Scientist: What is the starting design, and how does it sit on its target? I have an antibody Fv against a bacterial DUF1883 domain-containing protein.

Target: MQHIHAREWLDAGNRVRVDCDHQCNVLVMDDHNYSLYRRGQSFRHFGGFFKRLPAVVSVPNGGNWNTVIDLGGGRANIRYAINYLN

Starting Fv: VH: QVQLVESGGGVVRPGRSLRLSCAASGFTVSDYNMNWVRQAPGKGLEWVAYISSVYNKKYYRDSVKGRFTISRDDSKNTLYLQMNSLRTEDTAVYYCARDSLVPTPDGFAYFVMDVWGLGTTVTVSS VL: DIVMTQSPLSLSVTPGEPASISCRSSQSLLKNKRYNLLDWYLQKPGHSPQLLIYLASNRFSGVPDRFSGSGSGTEYTLKISRVEAEDVGVYYCMQNLDIPLTFGQGTKLEIK

Colleague: All the structures and effects here are model predictions, untested by experiment. H: and L: mark the antibody's heavy and light chains, target residues have no prefix, and numbering is sequential along each chain.

CDR-H3 lies along a target strand, where H:G107 and H:A109 form backbone hydrogen bonds with Y80 and I78. H:D99 makes a salt bridge with R75, and H:F111 rests against Q2. CDR-H2 covers the loop around G73, while the light chain reaches D21, R75, N77 and R79. Each candidate is built from and compared with the best design so far, the template.

Scientist: What does H:S52Q+H:A109Y do?

Colleague: Predicted affinity is far lower. In the template, H:S52 of CDR-H2 sits against G73, and the methyl of H:A109 meets I4 and Y80. The candidate has no reliable pose. Either larger side chain could crowd the interface, but the pair doesn't tell us which.

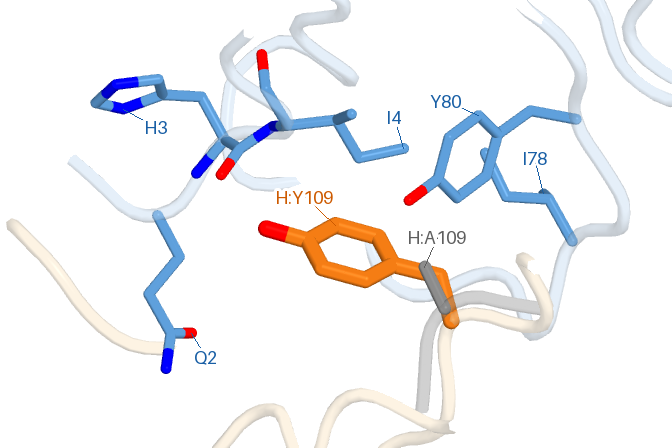
H:A109Y by target I4, I78 and Y80, with the old side chain gray, the new one orange and target residues blue. Here and below, any dashes link polar atoms that lie close in one sampled model; a bond that most other predictions lack is treated as absent in the text.

Scientist: And H:Y32R, in CDR-H1?

Colleague: The calculation has no real preference, so the template stays. Tyrosine only grazes M1, whereas arginine lies against Q2. Meanwhile H:Y55 loses contact with G73, which may offset that gain.

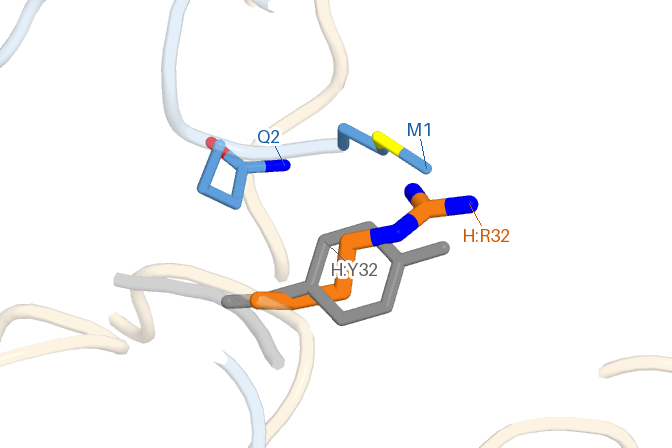
H:Y32R beside target M1 and Q2.

Scientist: How about H:F111Y+L:N96S, in the two CDR3 loops?

Colleague: It is disfavored by the calculation. In the template both residues hydrogen-bond to N77 through their backbones, and L:N96 also bonds to R75. Adding a hydroxyl to the ring or shortening the asparagine might disturb this, but the pose is too uncertain to say.

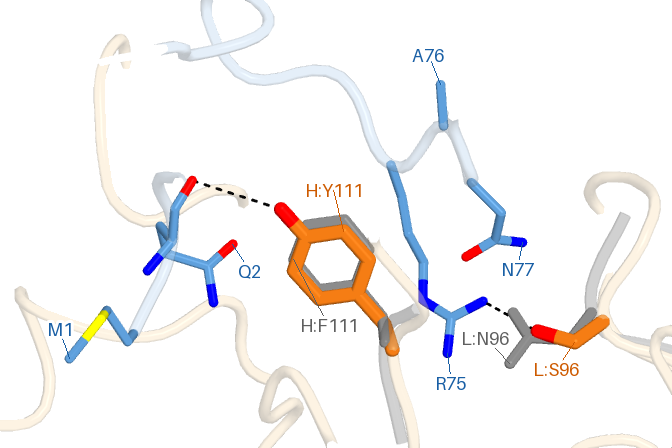
H:F111Y+L:N96S near target Q2, R75 and N77.

Scientist: What happens with H:F111W?

Colleague: Predicted affinity is higher, and this becomes the template. Tryptophan keeps the Q2 and N77 contacts, adds packing and a backbone hydrogen bond to R75, and bonds to the backbone of A76. Its broader ring and NH donor, which phenylalanine lacks, probably outweigh the packing lost between H:N33 and Q2.

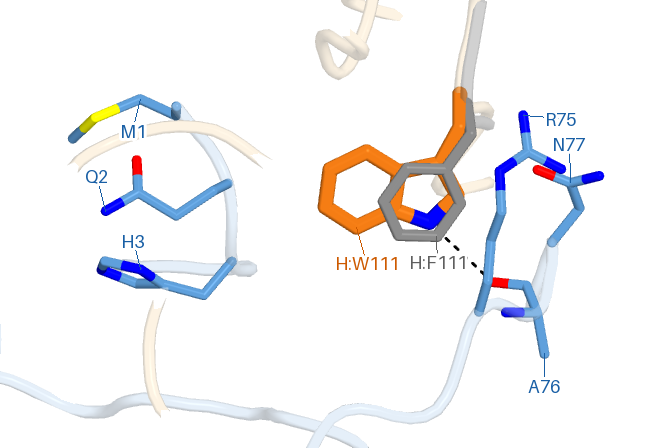
H:F111W among target Q2, R75, A76 and N77.

Scientist: What about L:Y35P+L:L37Y, in CDR-L1?

Colleague: That candidate is far less likely to bind, by the model. The original residues only brush R79 and N77, and the candidate cannot be placed with confidence. Such light contacts hardly explain the drop; proline may distort the loop, or the new tyrosine may not fit.

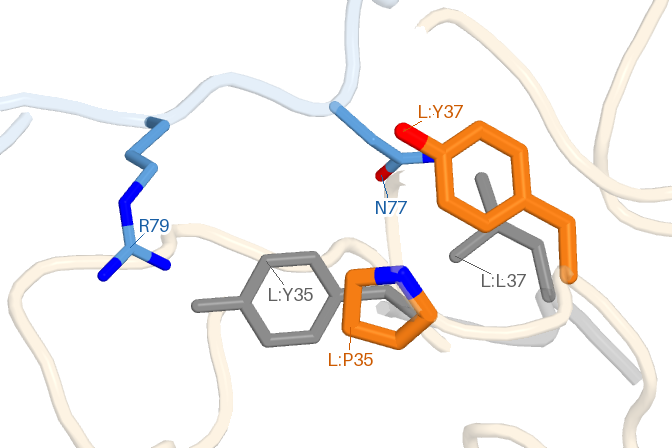
L:Y35P+L:L37Y beside target N77 and R79.

Scientist: And L:N96S alone?

Colleague: It is level by the score and isn't kept. Serine, also small and polar, preserves the hydrogen bonds to R75 and N77, and new heavy-chain contacts bring no net gain. That casts suspicion on H:F111Y in the earlier pair, though the template has since changed.

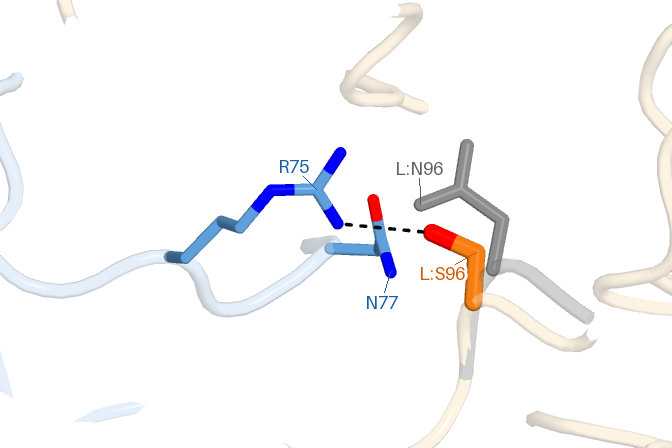
L:N96S with target R75 and N77.

Scientist: How does H:L101I fare, in CDR-H3?

Colleague: It is inferior by the score. Leucine rests on target M1 and H3, while isoleucine scarcely reaches that histidine. Branching nearer the backbone seems to suit the target's N-terminus less well, despite contacts gained by H:D31 and L:I99.

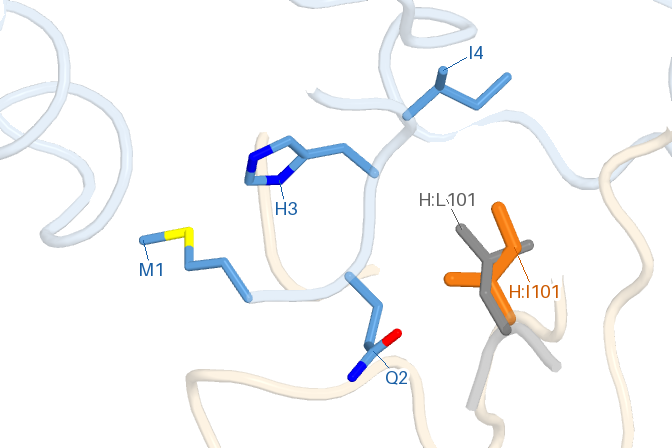
H:L101I near target M1, Q2, H3 and I4.

Scientist: What of H:D31Y+H:K57V, in CDR-H1 and CDR-H2?

Colleague: The calculation favors it, and both swaps join the template. H:D31 skims Q2 and R38, and tyrosine is similarly peripheral, by Q2 and R39. H:K57 lies against G73, whereas valine has no consistent contact. Two charges are removed, but the contacts don't explain the gain, and neither swap can take sole credit.

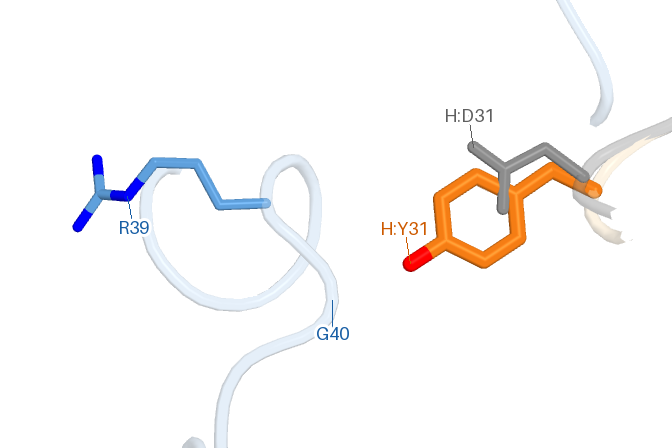
H:D31Y near target R39 and G40, with the old binder laid onto the new pose.

Scientist: What does H:G107F do, along the target strand?

Colleague: Predicted affinity is lower. The backbone bond to Y80 survives, the new ring leans on that residue, and H:Y59 and H:W111 gain contacts. None of that accounts for the loss, though a bulky ring might carry a cost in loop shape.

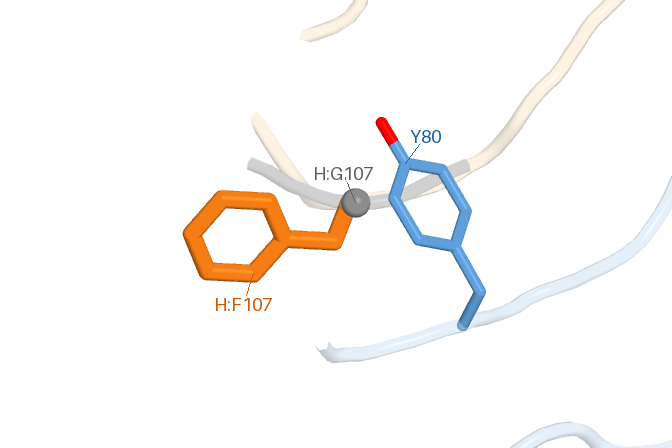
H:G107F beside target Y80.

Scientist: And H:G107V?

Colleague: Predicted affinity is about unchanged, so glycine stays. Valine also keeps the backbone bond and adds packing against Y80. The same contacts appear elsewhere, although H:W111 stops packing against R75. Glycine is apparently not essential, but extra contact here earns nothing.

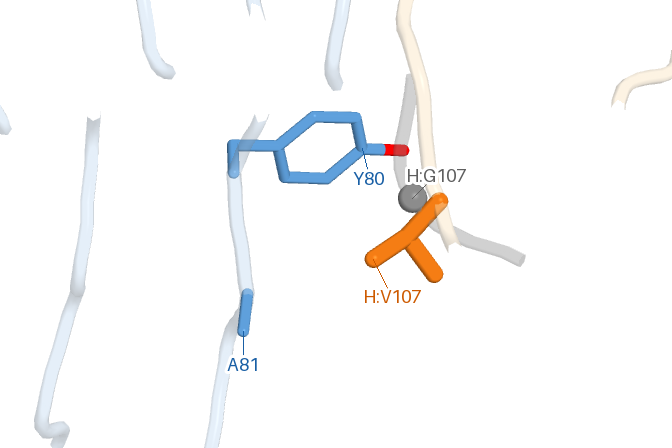
H:G107V beside target Y80 and A81.

Scientist: Two residues along, what about H:A109L?

Colleague: It is strongly disfavored by the calculation, with no dependable pose. Alanine fits against I4 and Y80 while its backbone pairs with I78. This single swap suggests there is room for little more than a methyl before the backbones are pushed apart.

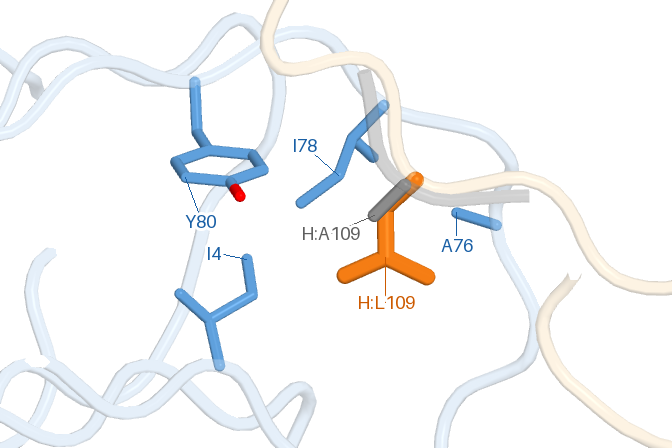
H:A109L among target I4, A76, I78 and Y80.

Scientist: How does H:D99W come out, at the base of CDR-H3?

Colleague: By the model, it is much less likely to bind. Aspartate pairs with the charge of R75, and its backbone bonds to Q2. Tryptophan cannot form that salt bridge and adds considerable bulk. Either could matter, and no clear pose emerges to separate them.

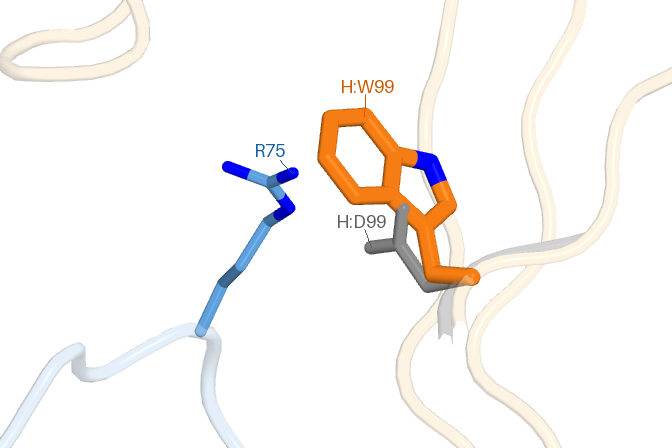
H:D99W near target R75, with the variant laid onto the earlier design's pose.

Scientist: And H:L101Y+H:A109N?

Colleague: It is far inferior by the score, and its placement is uncertain. In this template H:L101 bonds backbone to backbone with M1 and touches target Q2 and H3. Tyrosine may crowd that spot, while asparagine would bring a larger, polar group against I4 and Y80.

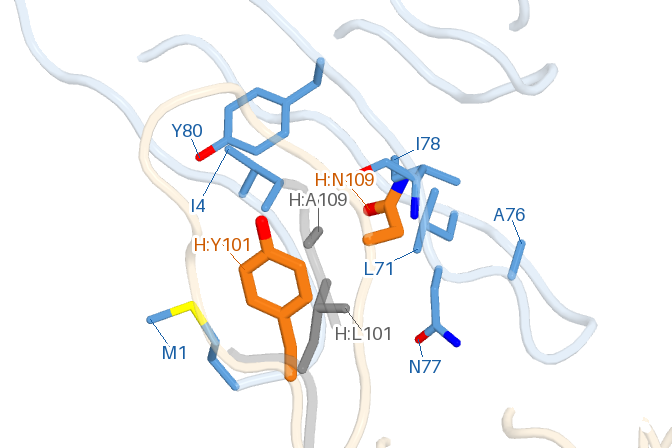
H:L101Y+H:A109N near target M1, I4, I78 and Y80, with the variant laid onto the earlier design's pose.

Scientist: What comes of H:W111Q+L:N96Y?

Colleague: Predicted affinity is much lower, and no trustworthy pose is found. Glutamine removes the ring that spans Q2, L71 and R75, while tyrosine adds bulk where L:N96 bonds to R75. Both could plausibly unsettle the hold on that arginine.

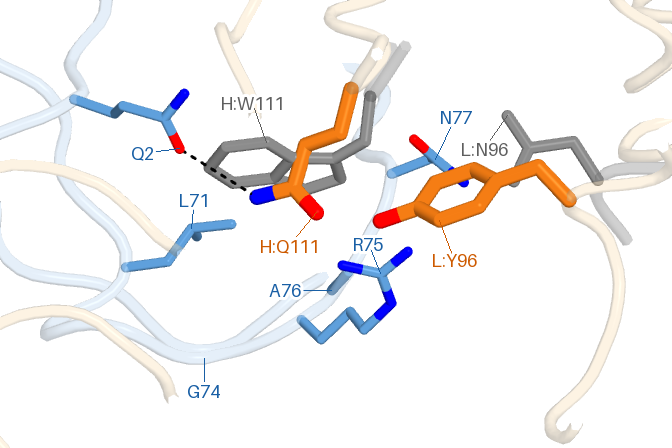
H:W111Q+L:N96Y around target Q2, L71, R75 and N77.

Scientist: How about H:V54I+H:W111Y?

Colleague: The calculation disfavors it. In CDR-H2, valine touches G72, while isoleucine touches Y37 instead. H:Y111 makes backbone bonds to R75 and N77 but lacks tryptophan's packing and its bond to A76. The salt bridge from L:K31 to D21 also disappears. Losing the indole is a likely cause, though it isn't isolated here.

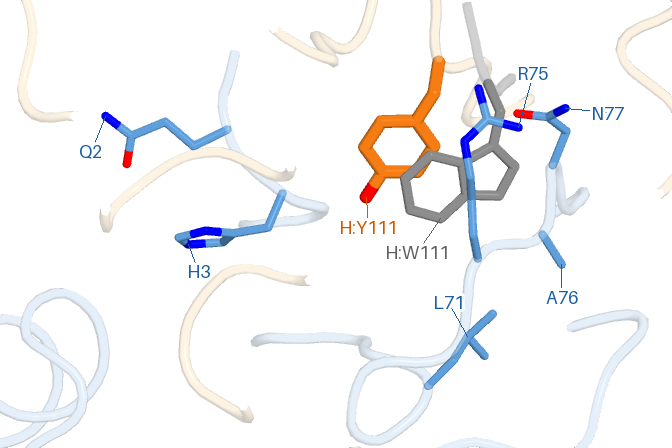
H:W111Y among target Q2, L71, R75, A76 and N77.

Scientist: And H:Y32N+H:A109T?

Colleague: Binding is far less likely, by the model, and the pose is unresolved. Asparagine removes a ring that now rests on Q2, and threonine adds a branch beside I4 and Y80. The result fits a size limit at H:A109, but either swap may contribute.

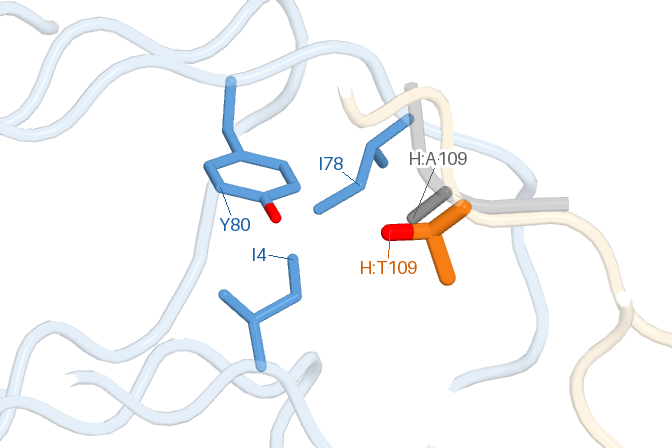
H:A109T by target I4, I78 and Y80.

Scientist: What does H:Y110L do, in CDR-H3?

Colleague: It roughly ties by the score, so tyrosine stays. Both side chains lie against N77, suggesting that this contact needs neither the aromatic ring nor its hydroxyl.

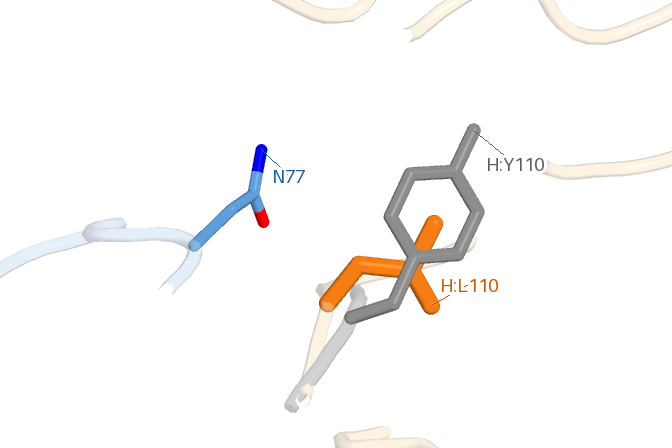
H:Y110L beside target N77.

Scientist: What about H:V29F, in CDR-H1?

Colleague: It is superior by the score and becomes the template. Neither residue consistently touches the target, but H:Y31 gains packing against M1, and L:K31 gains a hydrogen bond to the N77 backbone. The effect looks indirect, perhaps because the larger hydrophobic side chain supports the loop from within.

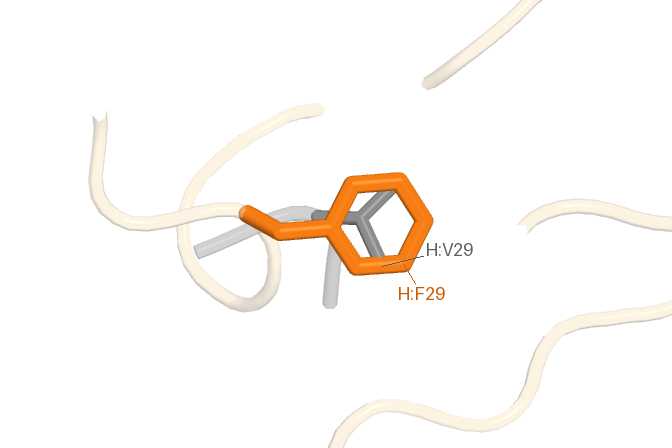
H:V29F, with the old binder laid onto the new pose and no target residue close enough to draw.

Scientist: Which design is best overall?

Colleague: The one carrying H:V29F+H:D31Y+H:K57V+H:F111W. Its predicted affinity is far higher than the starting design's, and its interface is modelled with confidence.

Final Fv: VH: QVQLVESGGGVVRPGRSLRLSCAASGFTFSYYNMNWVRQAPGKGLEWVAYISSVYNVKYYRDSVKGRFTISRDDSKNTLYLQMNSLRTEDTAVYYCARDSLVPTPDGFAYWVMDVWGLGTTVTVSS VL: DIVMTQSPLSLSVTPGEPASISCRSSQSLLKNKRYNLLDWYLQKPGHSPQLLIYLASNRFSGVPDRFSGSGSGTEYTLKISRVEAEDVGVYYCMQNLDIPLTFGQGTKLEIK

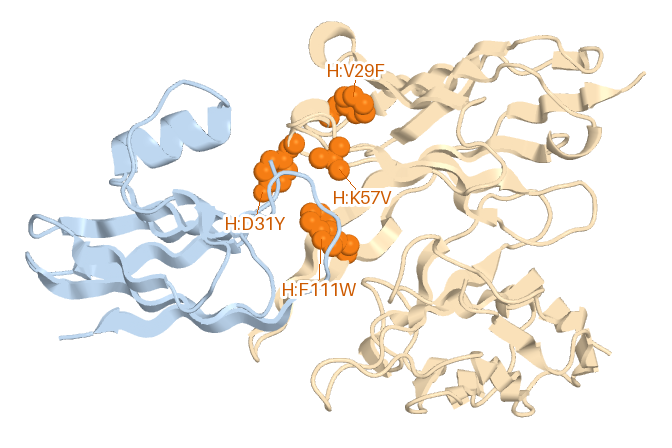
The whole final complex, with the target pale blue, the binder pale orange and side chains that differ from the start as orange spheres.

Scientist: So what does this target want from a binder?

Colleague: The predictions favor a CDR-H3 that pairs its backbone with I78 and Y80, with a small alanine at H:109 facing I4 and Y80. Around R75, they favor aspartate at H:99 for the salt bridge, tryptophan at H:111 for broad packing and a bond to A76, and a small polar residue, asparagine or serine, at L:96. Leucine is preferred to isoleucine at H:101, against the target's N-terminus. Farther out, phenylalanine at H:29 helps, as does H:Y31 together with H:V57, while H:107 tolerates valine and H:110 tolerates leucine.

They argue against enlarging H:A109, trading the acid at H:99 for bulk, or putting phenylalanine at H:107. On the evidence of paired swaps only, they also discourage tyrosine or glutamine at H:111 and the combination L:Y35P+L:L37Y.